Side-chain preferences of a nanobody modelled against a Halomonas integrase domain

The target is an integrase arm-type DNA-binding domain-containing protein from Halomonas, and the sequence used may be a single domain of it. The site combines a helical face, a stretch of strand and the loop between them.

Target sequence: MSANNERRPLNQFNVRRLIDTEGWSEVWDTEVSGFHVRKTSKSASYRLSYRHPITHKRHTLTLGRADQIAFRDAKEAAAQTVSMLARQALSQQVEAVYNQCSATNQSS

Starting nanobody (VHH): EVQLVESGGGLVQTGDSLRLSCAASGSTLVIIFMAWFRQAPGKQRELVARVSVSGTTDYADFAKVRFTISRDTAKQTVYLQMSSLRPEDTAVYYCAVFFNDKNYWGQGTQVTVSS

Co-folded model of the target and the binder:
Amino acid sequence: MSANNERRPLNQFNVRRLIDTEGWSEVWDTEVSGFHVRKTSKSASYRLSYRHPITHKRHTLTLGRADQIAFRDAKEAAAQTVSMLARQALSQQVEAVYNQCSATNQSS
Amino acid sequence: EVQLVESGGGLVQTGDSLRLSCAASGSTLVIIFMAWFRQAPGKQRELVARVSVSGTTDYADFAKVRFTISRDTAKQTVYLQMSSLRPEDTAVYYCAVFFNDKNYWGQGTQVTVSS
Repeated sequence: MSANNERRPLNQFNVRRLIDTEGWSEVWDTEVSGFHVRKTSKSASYRLSYRHPITHKRHTLTLGRADQIAFRDAKEAAAQTVSMLARQALSQQVEAVYNQCSATNQSS
Repeated sequence: EVQLVESGGGLVQTGDSLRLSCAASGSTLVIIFMAWFRQAPGKQRELVARVSVSGTTDYADFAKVRFTISRDTAKQTVYLQMSSLRPEDTAVYYCAVFFNDKNYWGQGTQVTVSS
């Protein structure tokens, strides 16, 4: 049985309870897509997983340790990153439409 | 990786004002804290002020009245407005940011306050 990807609205209190739990786990936020807490035996970290809007590859950014940064700051940083990535994706879609209209000899 | 460019330092007289700037650049920037530290010759580097991504500020006691930290999220730039400068404010001022679970430091900008 694989580890579950538990999902819930994260807050500082349920993150505290997670930190106090034995073992490894990940809990994913239902409000900010890709934002999650990863607990190891020694520490917990706030992370943001996303798909790069150009390469389409998945990346994970470690925002910081739960004992070093406040939950509010981690969630805000995650939300700002998601917004920035969405703007990048939109800009690439506009660029792709323009190039499709302008170029007729593109090939693989 | 984050690159930091500080500016705005110089030689001023007691009572003058200065505004320091620090611009951060890098790939995907999710900066948790932006901060200013200072170090006078022969002394330990000390926090002047910091501001979080949520806008929460912390000031050292000496800075609380005379200095204001702010950040521009769109430019990823942090500012330190220094007013009523005194000779004891003479130091190298360093920009610092916390990004991707790491601290990054600028090379510093000299502020010299003459009497």

Residues are numbered sequentially along each chain, without an antibody numbering scheme. All structures are predicted, and every outcome is computed from them rather than measured.

At the start, the binder's CDR1 touches target I69, A77 and T81, CDR2 meets helix residues R72 to A77, and CDR3 lies along strand residues L61 to G64. Each variant makes replacements in the binder and is compared with the running best, initially this design.

The first variant, F98I+D101I, ranks lower. In CDR3, I98 loses the phenylalanine's contacts with target G64 and I69, while I101 still touches target T62 but lacks the backbone hydrogen bond to it. Either replacement could be responsible.

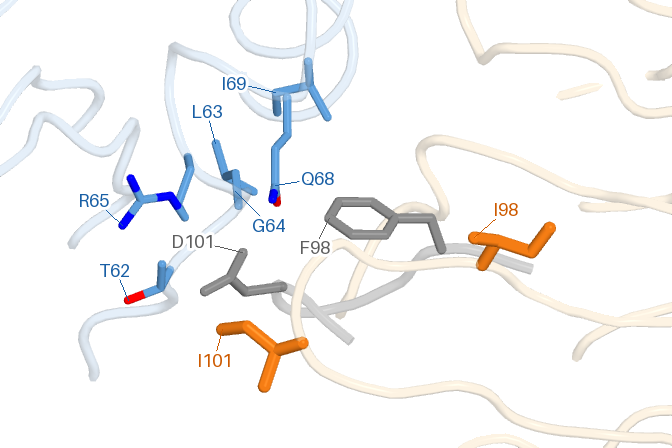
F98I+D101I beside target T62, G64 and I69, with old side chains in gray, new ones in orange and target residues in blue. In every panel, a dashed line is a polar contact in that particular model; the text counts only contacts that most of the models share.

N100H underperforms in silico. Histidine keeps this CDR3 position against target L61, but the hydrogen bonds from binder residues 100 and 101 to the target's T62 backbone both disappear. The bulkier ring may disturb how the loop meets the strand.

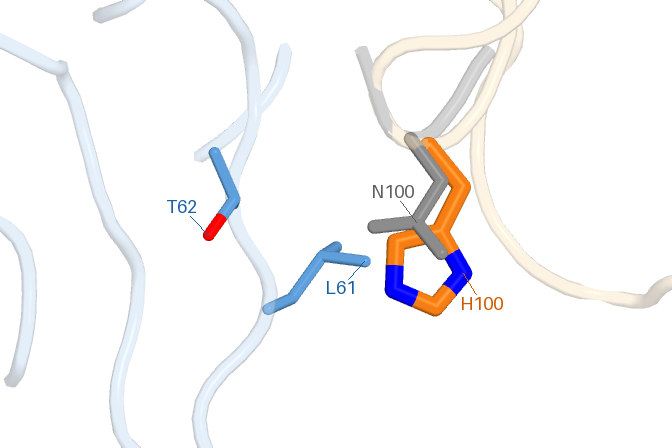
N100H with target L61 and T62.

F98D ranks below the running best. Aspartate finds no lasting contact where phenylalanine rested on target G64 and I69, and binder D101 loses its backbone bond to T62. A short, charged side chain probably suits this nonpolar patch poorly.

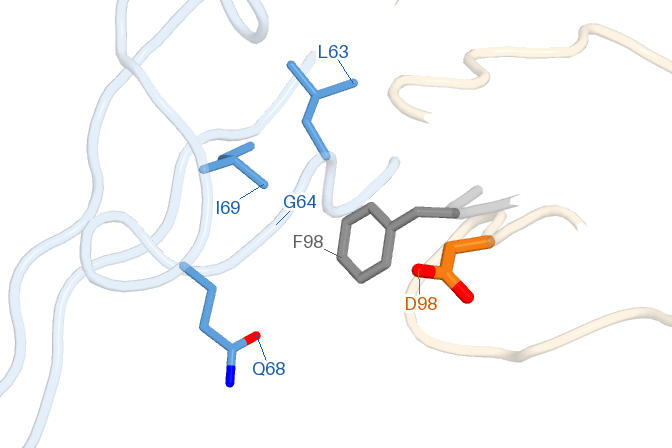
F98D near target G64, Q68 and I69.

With S52G+S54L, the design ranks far lower. Both CDR2 serines hydrogen-bond to target D73, and neither new side chain can. L54 lies against target R72 and E76, but this apparently cannot make up for leaving the carboxylate without its partners.

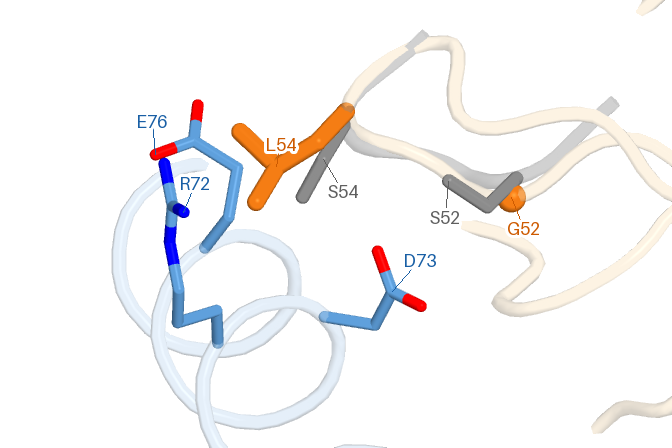
S52G+S54L with target R72, D73 and E76.

V30L underperforms by a wide margin. The CDR1 valine sits against target A77 and T81, whereas leucine reaches Q80 instead. Leucine branches farther from the backbone and may fit this close approach to the helix badly.

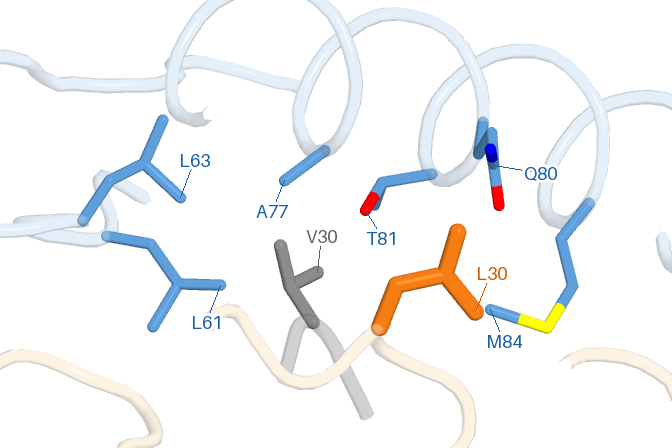
V30L beside target A77, Q80 and T81.

F33Y outperforms the starting design in silico and becomes the running best. The CDR1 phenylalanine only grazes target Q68, I69 and D73. Tyrosine settles against I69 and D73 and hydrogen-bonds to both D73 and the A70 backbone, so its added hydroxyl plausibly anchors the ring. Binder I32 also gains contact with target L63 and A77, although N100 gives up its hydrogen bond to T62.

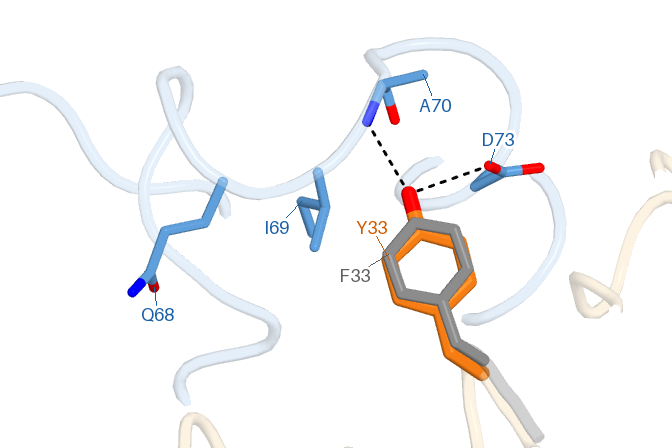
F33Y among target Q68, I69, A70 and D73.

L29F ranks lower. This CDR1 side chain moves from target M84 and L85 to Y50, L61 and T81. Meanwhile binder F98 leaves target G64 and D101 leaves T62, suggesting that the ring is accommodated at the expense of CDR3.

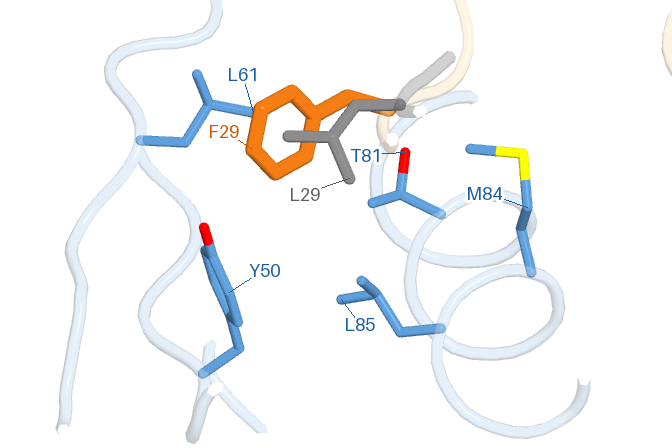
L29F with target Y50, L61, T81, M84 and L85.

V30I ranks about level, so valine stays. Isoleucine keeps the contacts that valine now makes with target A77 and Q80 and adds T81. Unlike leucine, it shares valine's branching next to the backbone, which may explain why it is tolerated.

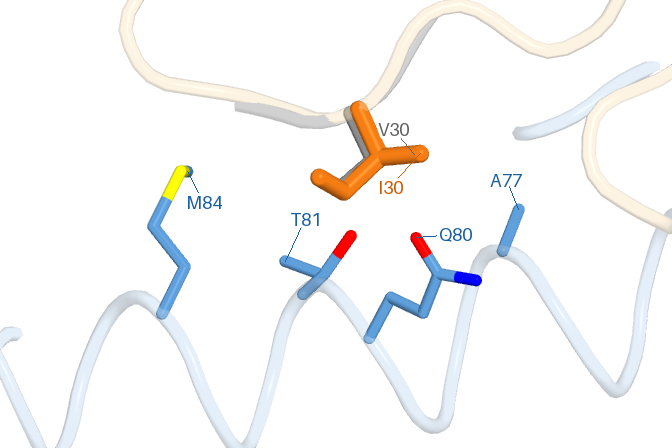
V30I beside target A77, Q80 and T81.

V53I+N100A ranks higher, and both replacements are carried forward. In CDR2, I53 retains target D73, E76 and A77 and extends to Q80, while A100 only brushes the strand where asparagine lay against L61. Binder T28 and V30 gain target M84, F98 gains Q68, and D101 now bonds to the backbone of L63 rather than T62. Fuller coverage of the helix is a plausible cause, but the pair's effects cannot be separated here.

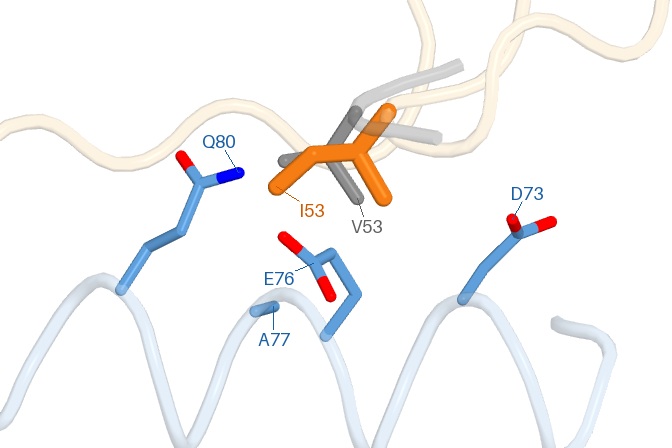
V53I with target D73, E76, A77 and Q80.

S54Y underperforms the new running best. Tyrosine touches target R72 and E76 but forfeits both of serine's hydrogen bonds to D73, one of them made through the backbone. Its hydroxyl probably lies too far out to substitute.

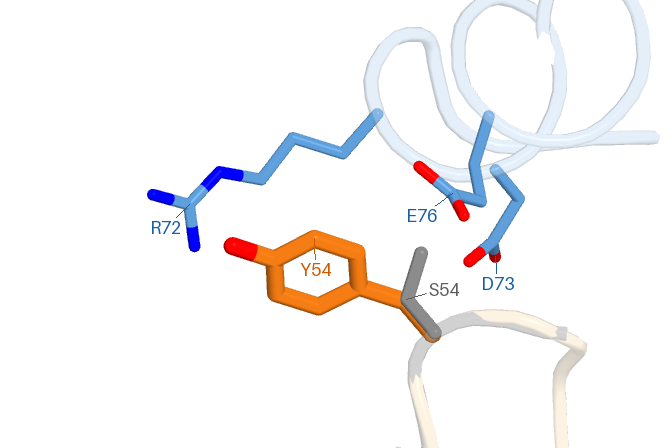
S54Y beside target R72, D73 and E76.

The ranking falls with I53A. Alanine keeps target E76 and A77 and makes a backbone hydrogen bond to Q80, but loses isoleucine's packing against D73 and Q80. Binder L29 gains contacts while T28 loses target M84. The result suggests that side-chain bulk at 53 is useful.

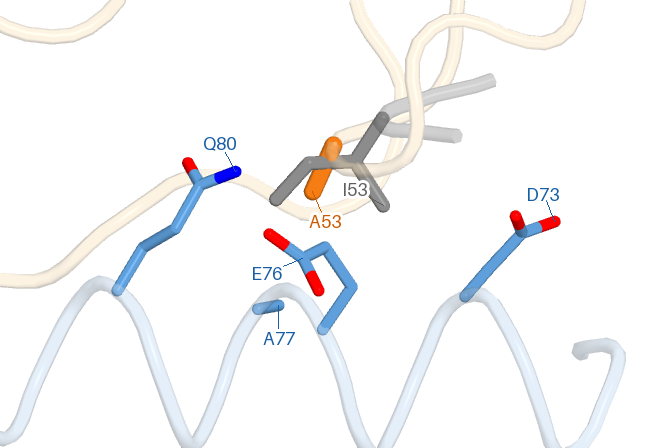
I53A with target D73, E76, A77 and Q80.

L29F, tried on the present running best, leaves the ranking essentially unchanged and is not kept. Leucine now scarcely reaches target M84. Phenylalanine gains L61, but binder T28 and V30 lose M84, perhaps an even trade. CDR3 keeps its contacts this time, so the replacement's effect seems to depend on its surroundings.

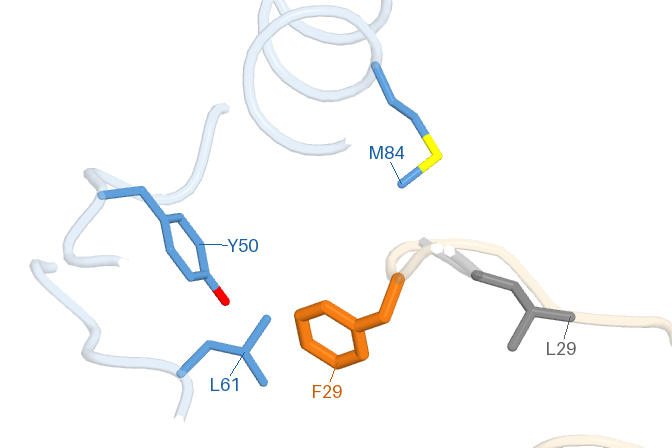
L29F near target Y50, L61 and M84.

Y33L+I53Y ranks far lower. The complex cannot be placed with confidence, so there are no reliable new contacts to read. Leucine cannot supply tyrosine's hydrogen bonds to target A70 and D73, and a ring at 53 may crowd the helix, but their separate costs are unknown.

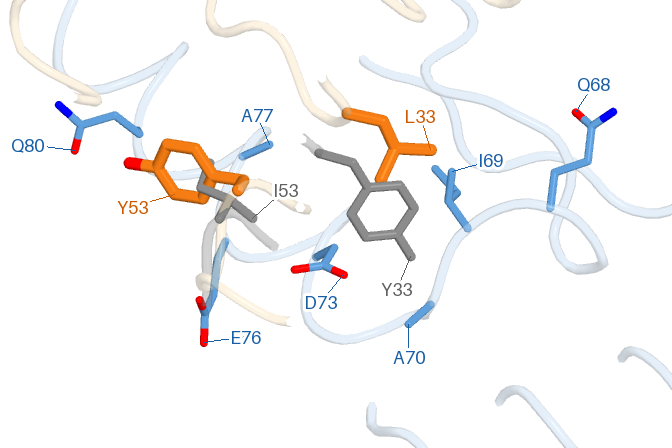
Y33L+I53Y with target I69, A70, D73, A77 and Q80.

L29F+S54T performs much like the running best in silico and is set aside. F29 again meets target L61. T54 contacts target R72, D73 and E76 and preserves one hydrogen bond to D73, though the backbone bond is lost.

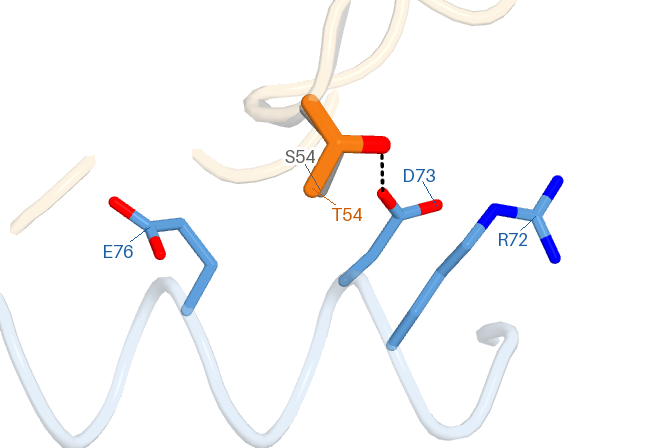
S54T beside target R72, D73 and E76.

T28P makes no appreciable difference to the ranking. Proline holds target M84 but lets go of L85, which suggests some latitude at this CDR1 edge of the interface. Threonine is retained.

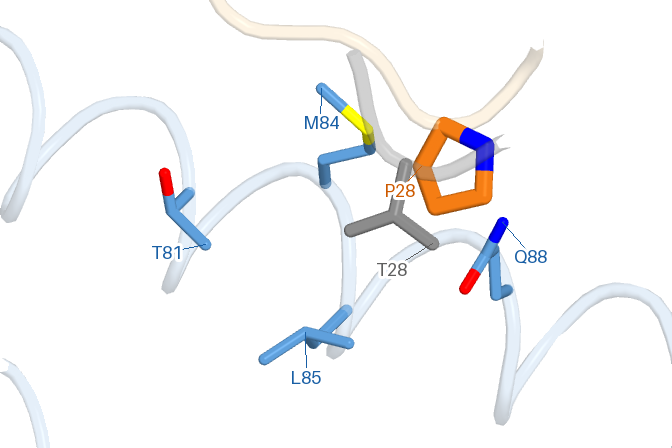
T28P near target M84 and L85.

S54T alone also ranks on a par with the running best, and serine stays. Threonine again trades the backbone bond for broader contact while still hydrogen-bonding to target D73. Set beside leucine and tyrosine, it points to the value of a hydroxyl close to the backbone.

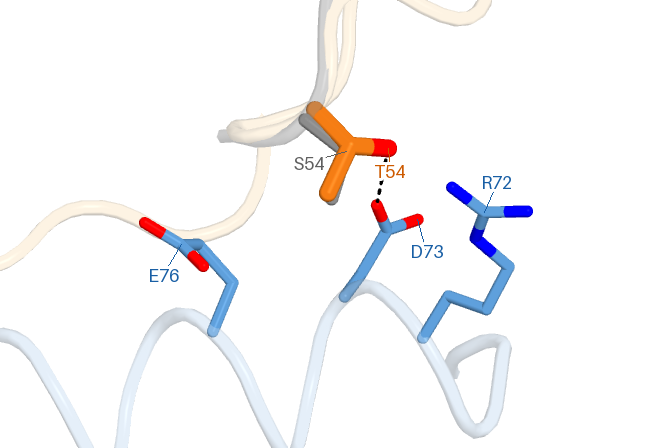
S54T with target R72, D73 and E76.

I32H+D101L underperforms severely, and the prediction offers no dependable arrangement of the two chains. In the running best, I32 sits among target L63, I69 and A77, while D101 lies along T62 to G64. A polar histidine may be ill suited to that hydrophobic cluster, though the leucine could also be to blame.

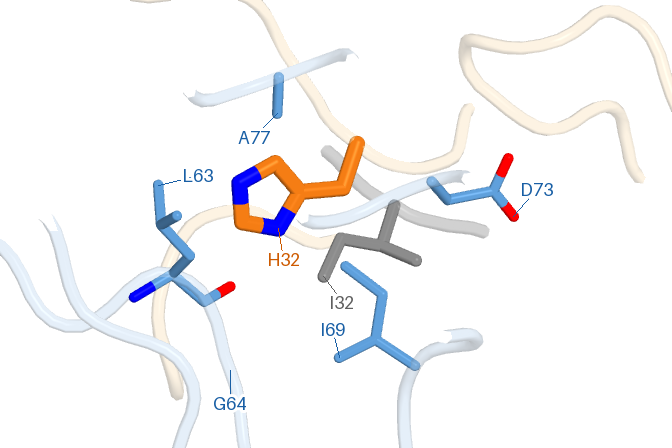
I32H near target L63, I69 and A77.

T56S has a neutral effect on rank and is not adopted. This CDR2 threonine hydrogen-bonds to target R72 in the starting design, but by now neither it nor serine makes a persistent contact, which fits the outcome.

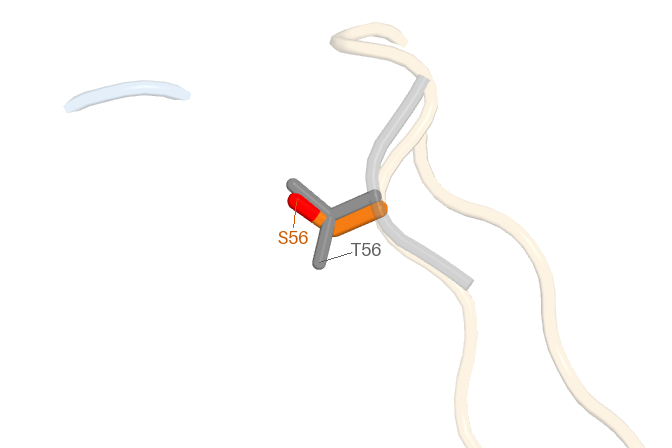
T56S, with no target residue close enough to be drawn.

Y33L+F98G ranks far below the running best. Both aromatic rings around target I69 are gone, along with the hydrogen bonds from position 33, and neither new residue holds a contact. The binder shifts, T28 leaves target M84, and D101 loses L63 and G64. The two rings probably help fix its orientation, although this variant cannot apportion the loss.

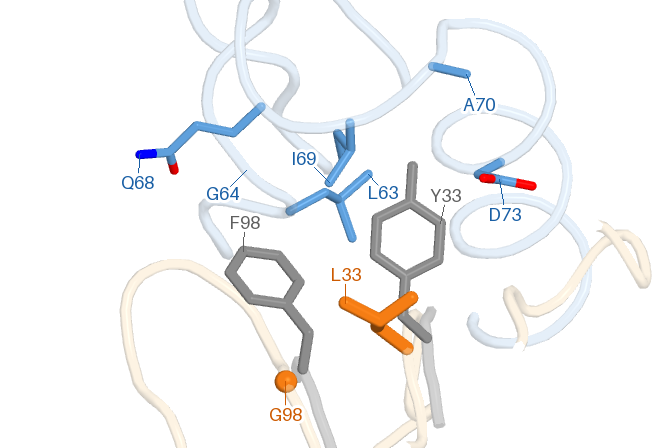
Y33L+F98G with target G64, Q68, I69, A70 and D73.

The best design overall carries F33Y+V53I+N100A. It ranks far higher than the start, and its interface is predicted with confidence.

Final sequence: EVQLVESGGGLVQTGDSLRLSCAASGSTLVIIYMAWFRQAPGKQRELVARVSISGTTDYADFAKVRFTISRDTAKQTVYLQMSSLRPEDTAVYYCAVFFADKNYWGQGTQVTVSS

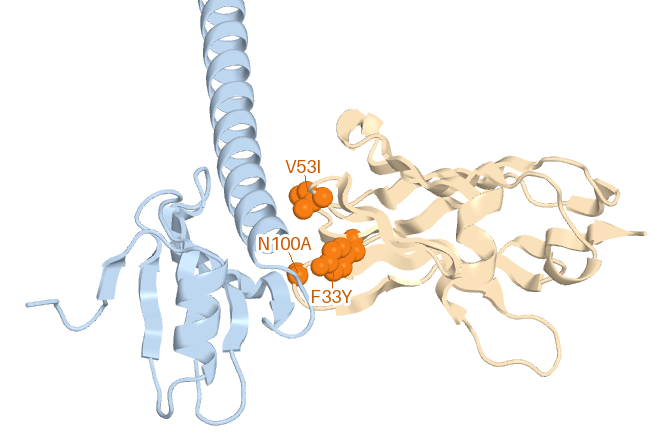
The whole final complex, with the target in pale blue, the binder in pale orange and side chains that differ from the start as orange spheres.

Against this target, the predictions favor a ring of hydrogen-bond donors around D73: tyrosine at binder position 33, which also reaches the target's A70 backbone, serine at 52, and serine or threonine at 54. They favor branched nonpolar side chains along the helix, with valine or isoleucine at binder position 30 against A77 to T81, isoleucine at 53 against D73 to Q80, and isoleucine retained at 32 among L63, I69 and A77. On the strand side, they favor keeping binder F98 over target G64, Q68 and I69, and D101 paired with the strand's backbone. Alanine suffices at 100, and positions 28 and 56 tolerate the replacements tried.

The predictions weigh against leucine at binder position 30, alanine at 53, bulky side chains at 54, aspartate at 98 and histidine at 100, and phenylalanine at 29 offers no gain. Leucine at 33, histidine at 32 and nonpolar residues at 101 also warrant caution, though each appears only alongside another replacement.